Biochemist: A tryptophan sits on a strand in this site, with helices and loops around it. The target is an RloB-like protein from Cyanophyceae: MSRNKERQSQSRSDKGFTERILGTRDTIPTFLIVCEGEKTEPNYFKSFPVSTRPEVTIIGASCETVAVVNKAIELMTAKKFDRVWCVFDRDPSKVNNTAHRFREALKIAAKENINVAYSNECFEIWYLLHFHYFNTGVPRSDYKKKLTKLLGCDYEKNSDDMYVKLEDKQTQAIKHAKNLLASYDPHEPENDNPATTVHLLVEELNRYIR

The starting design is a 68-residue minibinder: MTLEEEVEAELDALDDRAVEAGYSAASVEMRLIMGLRPSFPPSFSDEDREQYARAFRALRRLRRERRQ

Predicted structure:
Amino acid sequence: MSRNKERQSQSRSDKGFTERILGTRDTIPTFLIVCEGEKTEPNYFKSFPVSTRPEVTIIGASCETVAVVNKAIELMTAKKFDRVWCVFDRDPSKVNNTAHRFREALKIAAKENINVAYSNECFEIWYLLHFHYFNTGVPRSDYKKKLTKLLGCDYEKNSDDMYVKLEDKQTQAIKHAKNLLASYDPHEPENDNPATTVHLLVEELNRYIR
Amino acid sequence: MTLEEEVEAELDALDDRAVEAGYSAASVEMRLIMGLRPSFPPSFSDEDREQYARAFRALRRLRRERRQ
């Protein structure tokens, strides 16, 4: 009885420490990744080896910048996550994707400790950076044309397996994305075009590959 | 090893320490990109935090100079 009470008391005082040791070999942090799109971005992130784990939740929200962040906050209220990411574009072709709204989405995310994998003007800049360094802002349709040429096949018809297609160039893409961000001083995420922070999410997922 | 590679290694080591303490290395960098104060583990001293910020800024500068 006293031995059990002592261990129960010891367990209660140490409970939070032991249960919250993240980064051990036997555990990975819980991830919530909320994407603006329903298919392209979710399919890409679901293809990461770590994303087959039950600790990784990926949601295609089918909504705009601020709404993506609000969806993440809603899901965080329902369940605890150790890492929360939103994935969305600075897409000026959409009436409601203004510099002000994009900046507001980033501010709300920062207040809630939500990281943002943003892309200006579109997620496809991350794919392009796999092939070479790219610092020219172009219309969204030009990204798809460039990707079709670089892939040697129609990008739009084959965009559901991009992780596998680009995996061997991913280290190069991370380096290019870092160099691209460094070219802007100071950072102005709503105005920095082209730019992406997708590499930060990629690097974080890659730390936990089993 | 170039100066850029040395600074990268220094930053990587600090990132690894943050991750071992249960923190997101990406979150630290993301907040610095946004011009915000990053959240570091309690095990990071004021000197460690200053070192991180200096390495981050130096690396950005070296990357810009290399792309000239």

How do they meet?

Structural biologist: The binder's second helix lies against the target's Trp85 and Leu200, its first helix and following loop reach Arg207, Arg83 and Glu204, and its third helix meets the region around Ala182. Residues numbered up to 68 are the binder's unless I say otherwise, and higher numbers are the target's. All structures and binding effects here are computed, and none is tested by experiment.

Biochemist: The first round puts isoleucine in place of Arg60 and glutamate in place of Arg64. What happens?

Structural biologist: Predicted affinity is far lower. Arg60 hydrogen-bonds to His187 and the Tyr184 backbone, while Arg64 bonds to the Ala182 backbone and forms a salt bridge with Asp185. All those bonds disappear, and glutamate probably suits the acidic neighborhood poorly.

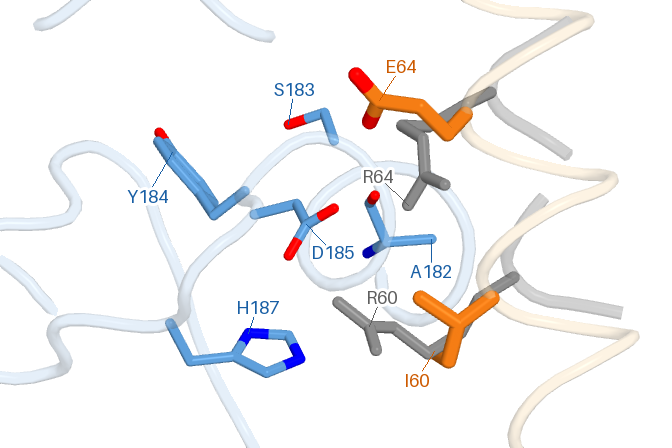
Isoleucine in place of Arg60 and glutamate in place of Arg64, with old side chains gray, new ones orange and the target's Ala182, Asp185 and His187 blue. Only one of the repeated predictions is pictured each time, with dashes for its possible hydrogen bonds; the text counts only contacts that most of the models share.

Biochemist: What about alanine in place of Val19 and glutamate in place of Ser27?

Structural biologist: The calculation strongly disfavors them. Alanine still meets Arg207, though with less nonpolar surface to offer, and glutamate only grazes the target. Backbone hydrogen bonds from Tyr23 to Arg83 and from Arg64 to Ala182 vanish, suggesting a wider disturbance.

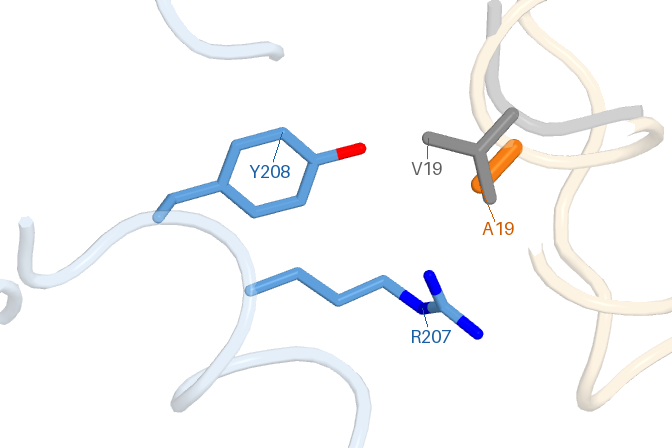
Alanine in place of Val19, beside the target's Arg207 and Tyr208.

Biochemist: And glutamine in place of Glu20, with arginine in place of Ala25?

Structural biologist: They are predicted to weaken binding greatly. Neither new side chain holds a lasting target contact, and Val19 leaves Arg207. Ala25 lies close to Arg207, so a long, positive replacement may be unwelcome.

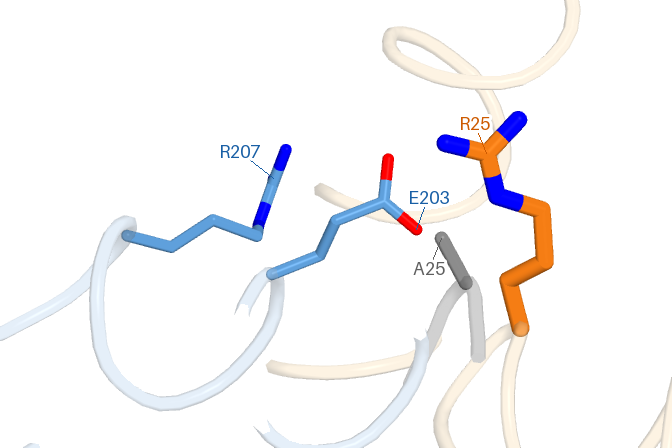
Arginine in place of Ala25, with the target's Glu203 and Arg207.

Biochemist: How does glutamine fare in place of both Arg60 and Arg67?

Structural biologist: It is predicted to strengthen binding, and this becomes the baseline. Gln60 gives up the arginine's hydrogen bonds but still rests against Ala182. Gln67 keeps its contacts with Tyr133 and Asn179, adding hydrogen bonds to the former and to the latter's backbone. Its amide can both donate and accept, which may explain the gain, although the mutations come together. Evidently Arg60's bonds are dispensable in this combination.

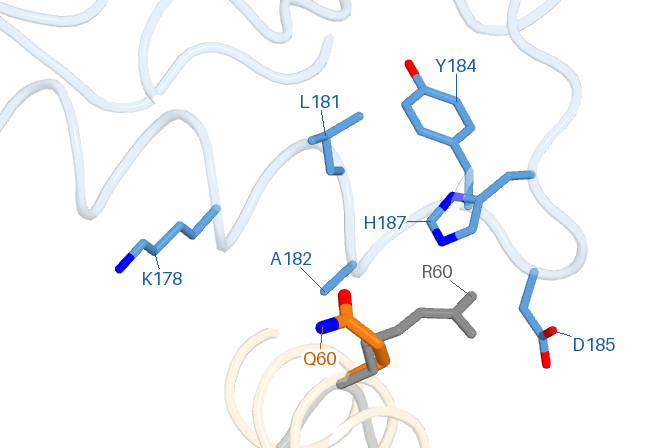
Glutamine in place of Arg60, near the target's Ala182, Tyr184 and His187.

Biochemist: From there, what of tyrosine in place of Ser24 and methionine in place of Gln67?

Structural biologist: Predicted affinity drops steeply. Tyrosine trades serine's hydrogen bond with Glu204 for bonds to the Asp82 and Arg83 backbone. Methionine still touches Tyr133 and Asn179 but loses both hydrogen bonds, so occupying that space may not be enough.

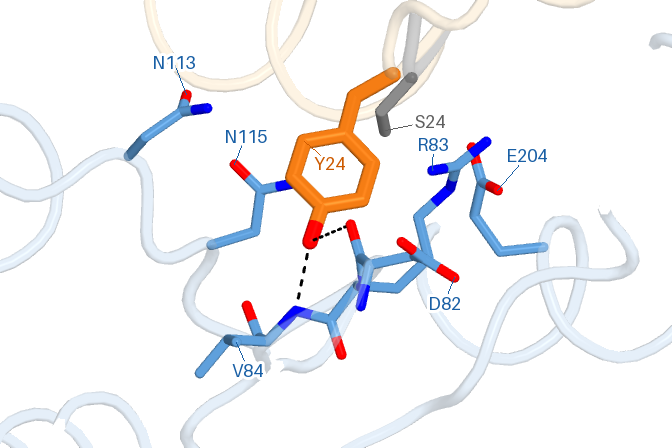
Tyrosine in place of Ser24, among the target's Asp82, Arg83 and Glu204.

Biochemist: Suppose it is aspartate in place of Ser24 and arginine in place of Gln67?

Structural biologist: That pair is also heavily disfavored by the calculation. Aspartate bonds to Asn115 but puts a negative charge beside Glu204, where serine offers a hydrogen bond. The restored arginine lacks glutamine's two bonds. Either change could be costly.

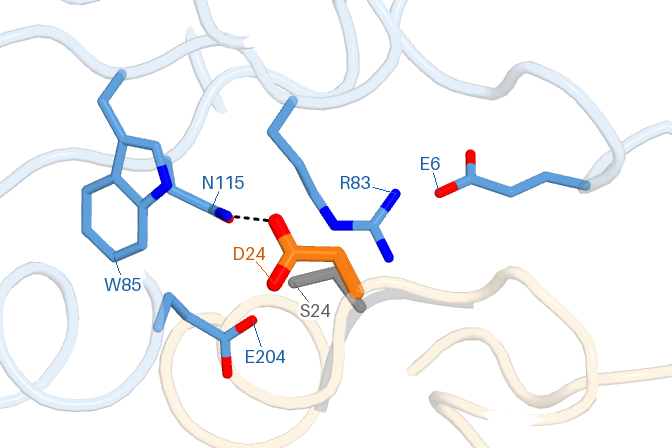
Aspartate in place of Ser24, with the target's Arg83, Asn115 and Glu204.

Biochemist: What follows from serine in place of Ala26 and asparagine in place of Met30?

Structural biologist: Together they are predicted to boost binding, and both join the baseline. Serine retains alanine's contact with Trp85 and adds hydrogen bonds to Glu204 and the Leu200 backbone. Asparagine loses methionine's contact with Thr197, stays against Leu200 and bonds to the Val116 backbone. Nearby, Ser24 gains a bond to Asn115, and the Ala25 backbone one to Glu204. Compact polar side chains seem to satisfy groups that their nonpolar predecessors leave unpaired.

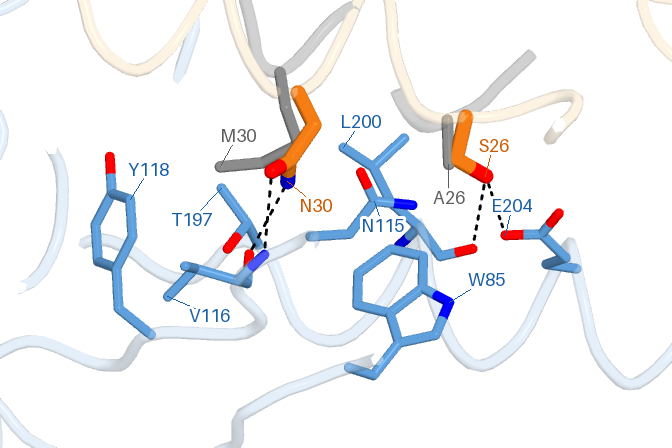
Serine in place of Ala26 and asparagine in place of Met30, with the target's Trp85, Val116, Leu200 and Glu204.

Biochemist: Next comes aspartate in place of Val19, with tyrosine in place of Arg64.

Structural biologist: Predicted affinity is much lower, and the binder shifts. Despite its opposite charge, aspartate hardly reaches Arg207, against which valine nestles. Tyrosine lies along Ala182 and Ser183 but forfeits the backbone hydrogen bond and the Asp185 salt bridge.

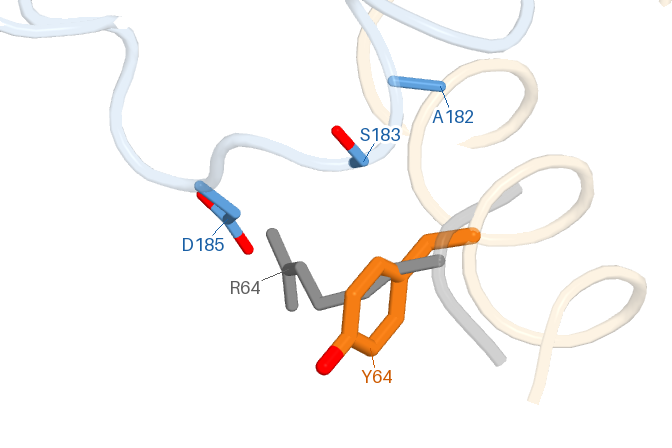
Tyrosine in place of Arg64, beside the target's Ala182, Ser183 and Asp185.

Biochemist: How about tryptophan in place of Tyr23 and lysine in place of Arg63?

Structural biologist: The calculation disfavors them by a wide margin. In the baseline, the Tyr23 backbone bonds to Arg83, and Arg63 lies against Lys178 and Ala182. The variant cannot be placed reliably on the target, so contacts cannot explain the result.

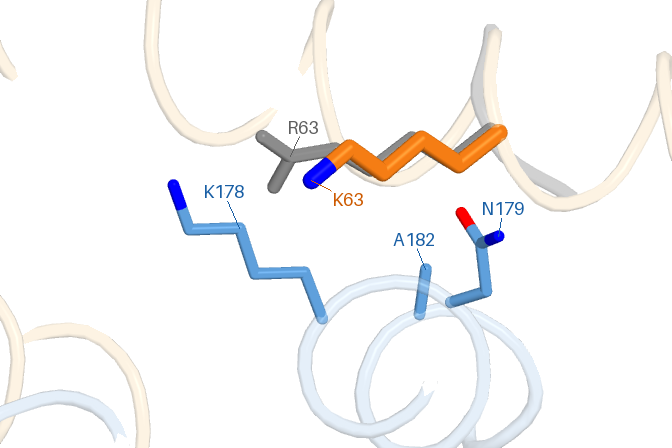
Lysine in place of Arg63, overlaid on the earlier design's pose near the target's Lys178 and Ala182.

Biochemist: And glutamine in place of Ala25, with tyrosine in place of Ser26?

Structural biologist: These are predicted to diminish binding sharply. Position 25 loses its backbone bond to Glu204 and its snug contact with Arg207. Tyrosine spreads across Trp85, Leu200, Glu203 and Glu204 without serine's hydrogen bonds. The binder moves, suggesting too little room for this much bulk.

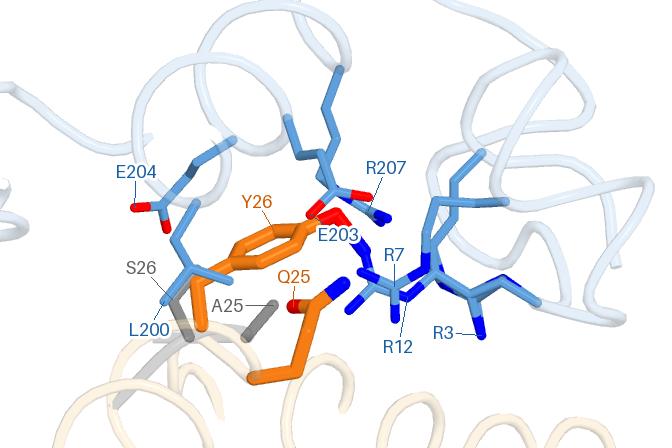
Glutamine in place of Ala25 and tyrosine in place of Ser26, with the target's Leu200, Glu204 and Arg207.

Biochemist: What do proline in place of Asp12 and aspartate in place of Tyr23 do?

Structural biologist: They are predicted to weaken binding substantially. Position 12 has no persistent target contact either way, but proline may distort the first helix. Position 23 loses its backbone bond to Arg83, and as the binder repositions, Ser24 releases Asn115 and Glu204.

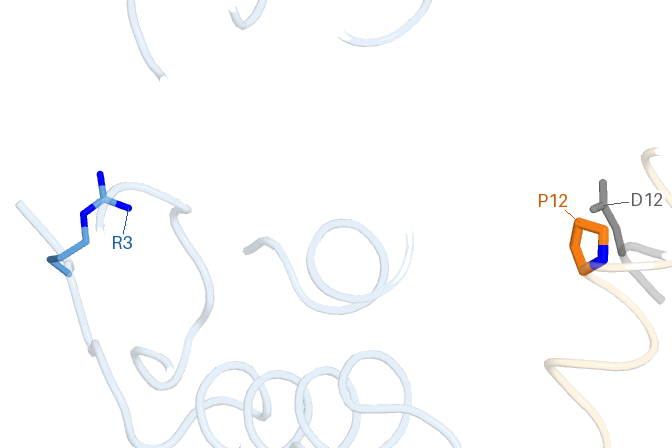
Proline in place of Asp12, with the target's Arg3.

Biochemist: Then threonine in place of Asp16 and leucine in place of Phe56?

Structural biologist: Predicted affinity falls a long way. Threonine cannot reproduce the salt bridge to Arg207 and instead meets the target's Gln8. Leucine loses the aromatic ring's contact with His187. With two separate supports removed, the binder settles differently.

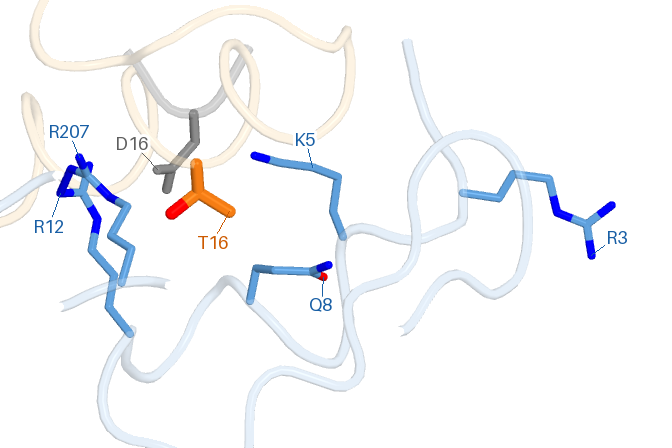
Threonine in place of Asp16, with the target's Gln8 and Arg207.

Biochemist: What is the outcome with tyrosine in place of Ser27 and valine in place of Asn30?

Structural biologist: They are disfavored by the calculation, though less severely. Tyrosine merely brushes Asn113. Valine still touches Asn115, but its side chain cannot hydrogen-bond to the Val116 backbone, and it leaves Leu200. Ser26 also loses its bond to Leu200, consistent with a loosened polar network.

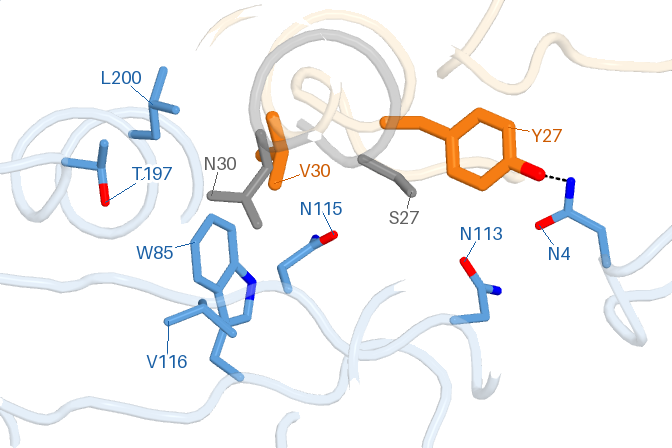
Tyrosine in place of Ser27 and valine in place of Asn30, near the target's Asn113, Asn115, Val116 and Leu200.

Biochemist: And tryptophan in place of Asp12, plus threonine in place of Arg63?

Structural biologist: Predicted affinity is lower. Tryptophan finds the target's Arg3 and Glu6, while threonine removes a positive charge beside Lys178 and touches Asn179 and Ala182. Those contacts don't explain the decline, though the loss of Ser24's bond to Asn115 and Ala25's to Glu204 might contribute.

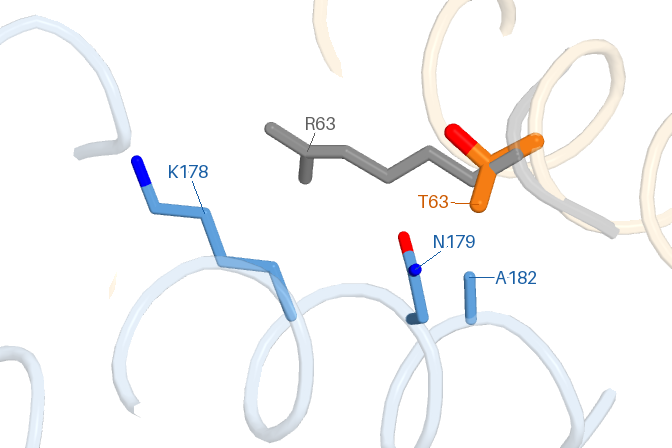
Threonine in place of Arg63, beside the target's Lys178, Asn179 and Ala182.

Biochemist: How do glutamate in place of Asp15 and alanine in place of Gly22 compare?

Structural biologist: They are predicted to diminish binding greatly. Position 15 only skims Arg207 with either acid. Position 22 loses its backbone bond to Arg83, and Ser24 its bond to Asn115. Glycine may permit a loop shape that alanine resists.

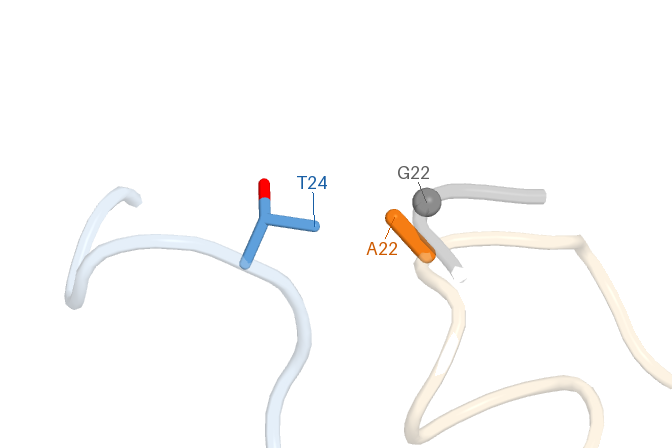
Alanine in place of Gly22, with the target's Thr24.

Biochemist: What about tryptophan in place of Arg31 and isoleucine in place of Arg66?

Structural biologist: The calculation strongly disfavors this pair. Tryptophan covers Ala109, Ala110, Asn113 and Ile114 but sacrifices hydrogen bonds to Asn113 and the Ala110 backbone. Isoleucine drops the bond to Asn179. The binder slips, and Asp16 and Val19 both release Arg207.

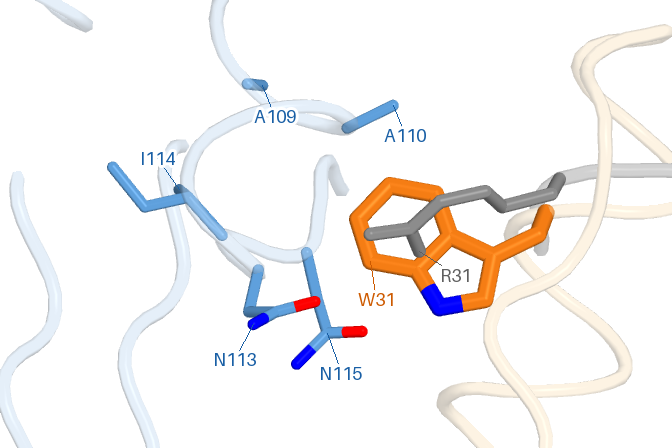
Tryptophan in place of Arg31, by the target's Ala109, Ala110, Asn113 and Ile114.

Biochemist: And glutamate in place of Ser24, with serine in place of Ile33?

Structural biologist: Predicted affinity is far lower. Glutamate bonds to Trp85 and Asn115 but, like aspartate earlier, brings negative charge next to Glu204. Serine seems too small to preserve isoleucine's hydrophobic contact with Leu181. The binder moves, and Asp16's salt bridge breaks.

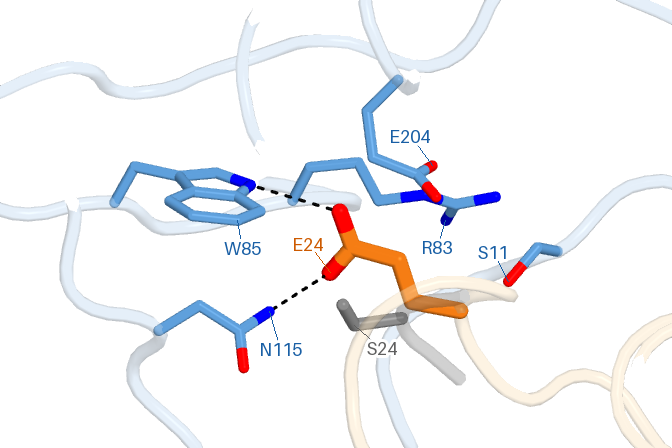
Glutamate in place of Ser24, among the target's Trp85, Asn115 and Glu204.

Biochemist: Which design comes out best overall?

Structural biologist: The one carrying Ser26, Asn30, Gln60 and Gln67. Its predicted affinity is higher than the starting design's, and its interface is modeled with confidence: MTLEEEVEAELDALDDRAVEAGYSASSVENRLIMGLRPSFPPSFSDEDREQYARAFRALQRLRRERQQ

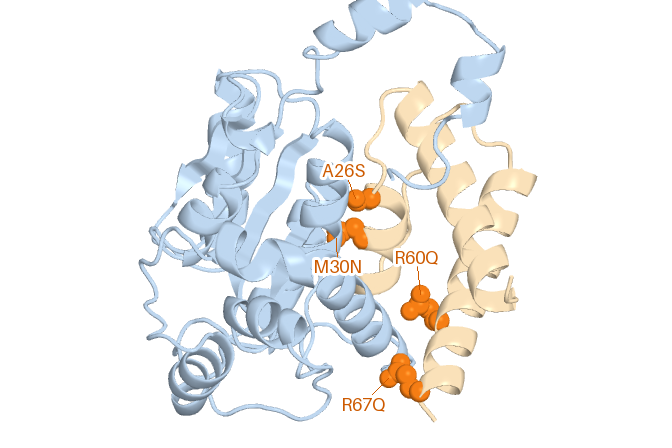
The final complex, with the target pale blue, the binder pale orange and side chains that differ from the start as orange spheres.

Biochemist: So what does this target want from a binder?

Structural biologist: Mutations come in pairs, so individual preferences are inferences. Around Trp85, Asn115, Val116 and Glu204, the predictions favor compact, neutral hydrogen-bonding side chains: Ser24, Ser26 and Asn30. They favor keeping Gly22 and Tyr23, whose backbones hold Arg83, and small Ala25. Arg207 pairs with acidic Asp16 and nonpolar Val19, while Arg31 supplies hydrogen bonds to Ala110 and Asn113.

Hydrophobic Ile33 covers Leu181, and aromatic Phe56 meets His187. Along the third helix, the favored combination is Gln60 against Ala182, positive Arg64 at Asp185, Arg66 at Asn179, and Gln67 bonding to Tyr133 and Asn179.

The predictions argue against acids at position 24, bulk at positions 24 to 27, proline in the first helix, and exchanging hydrogen bonds or salt bridges for broader nonpolar contact.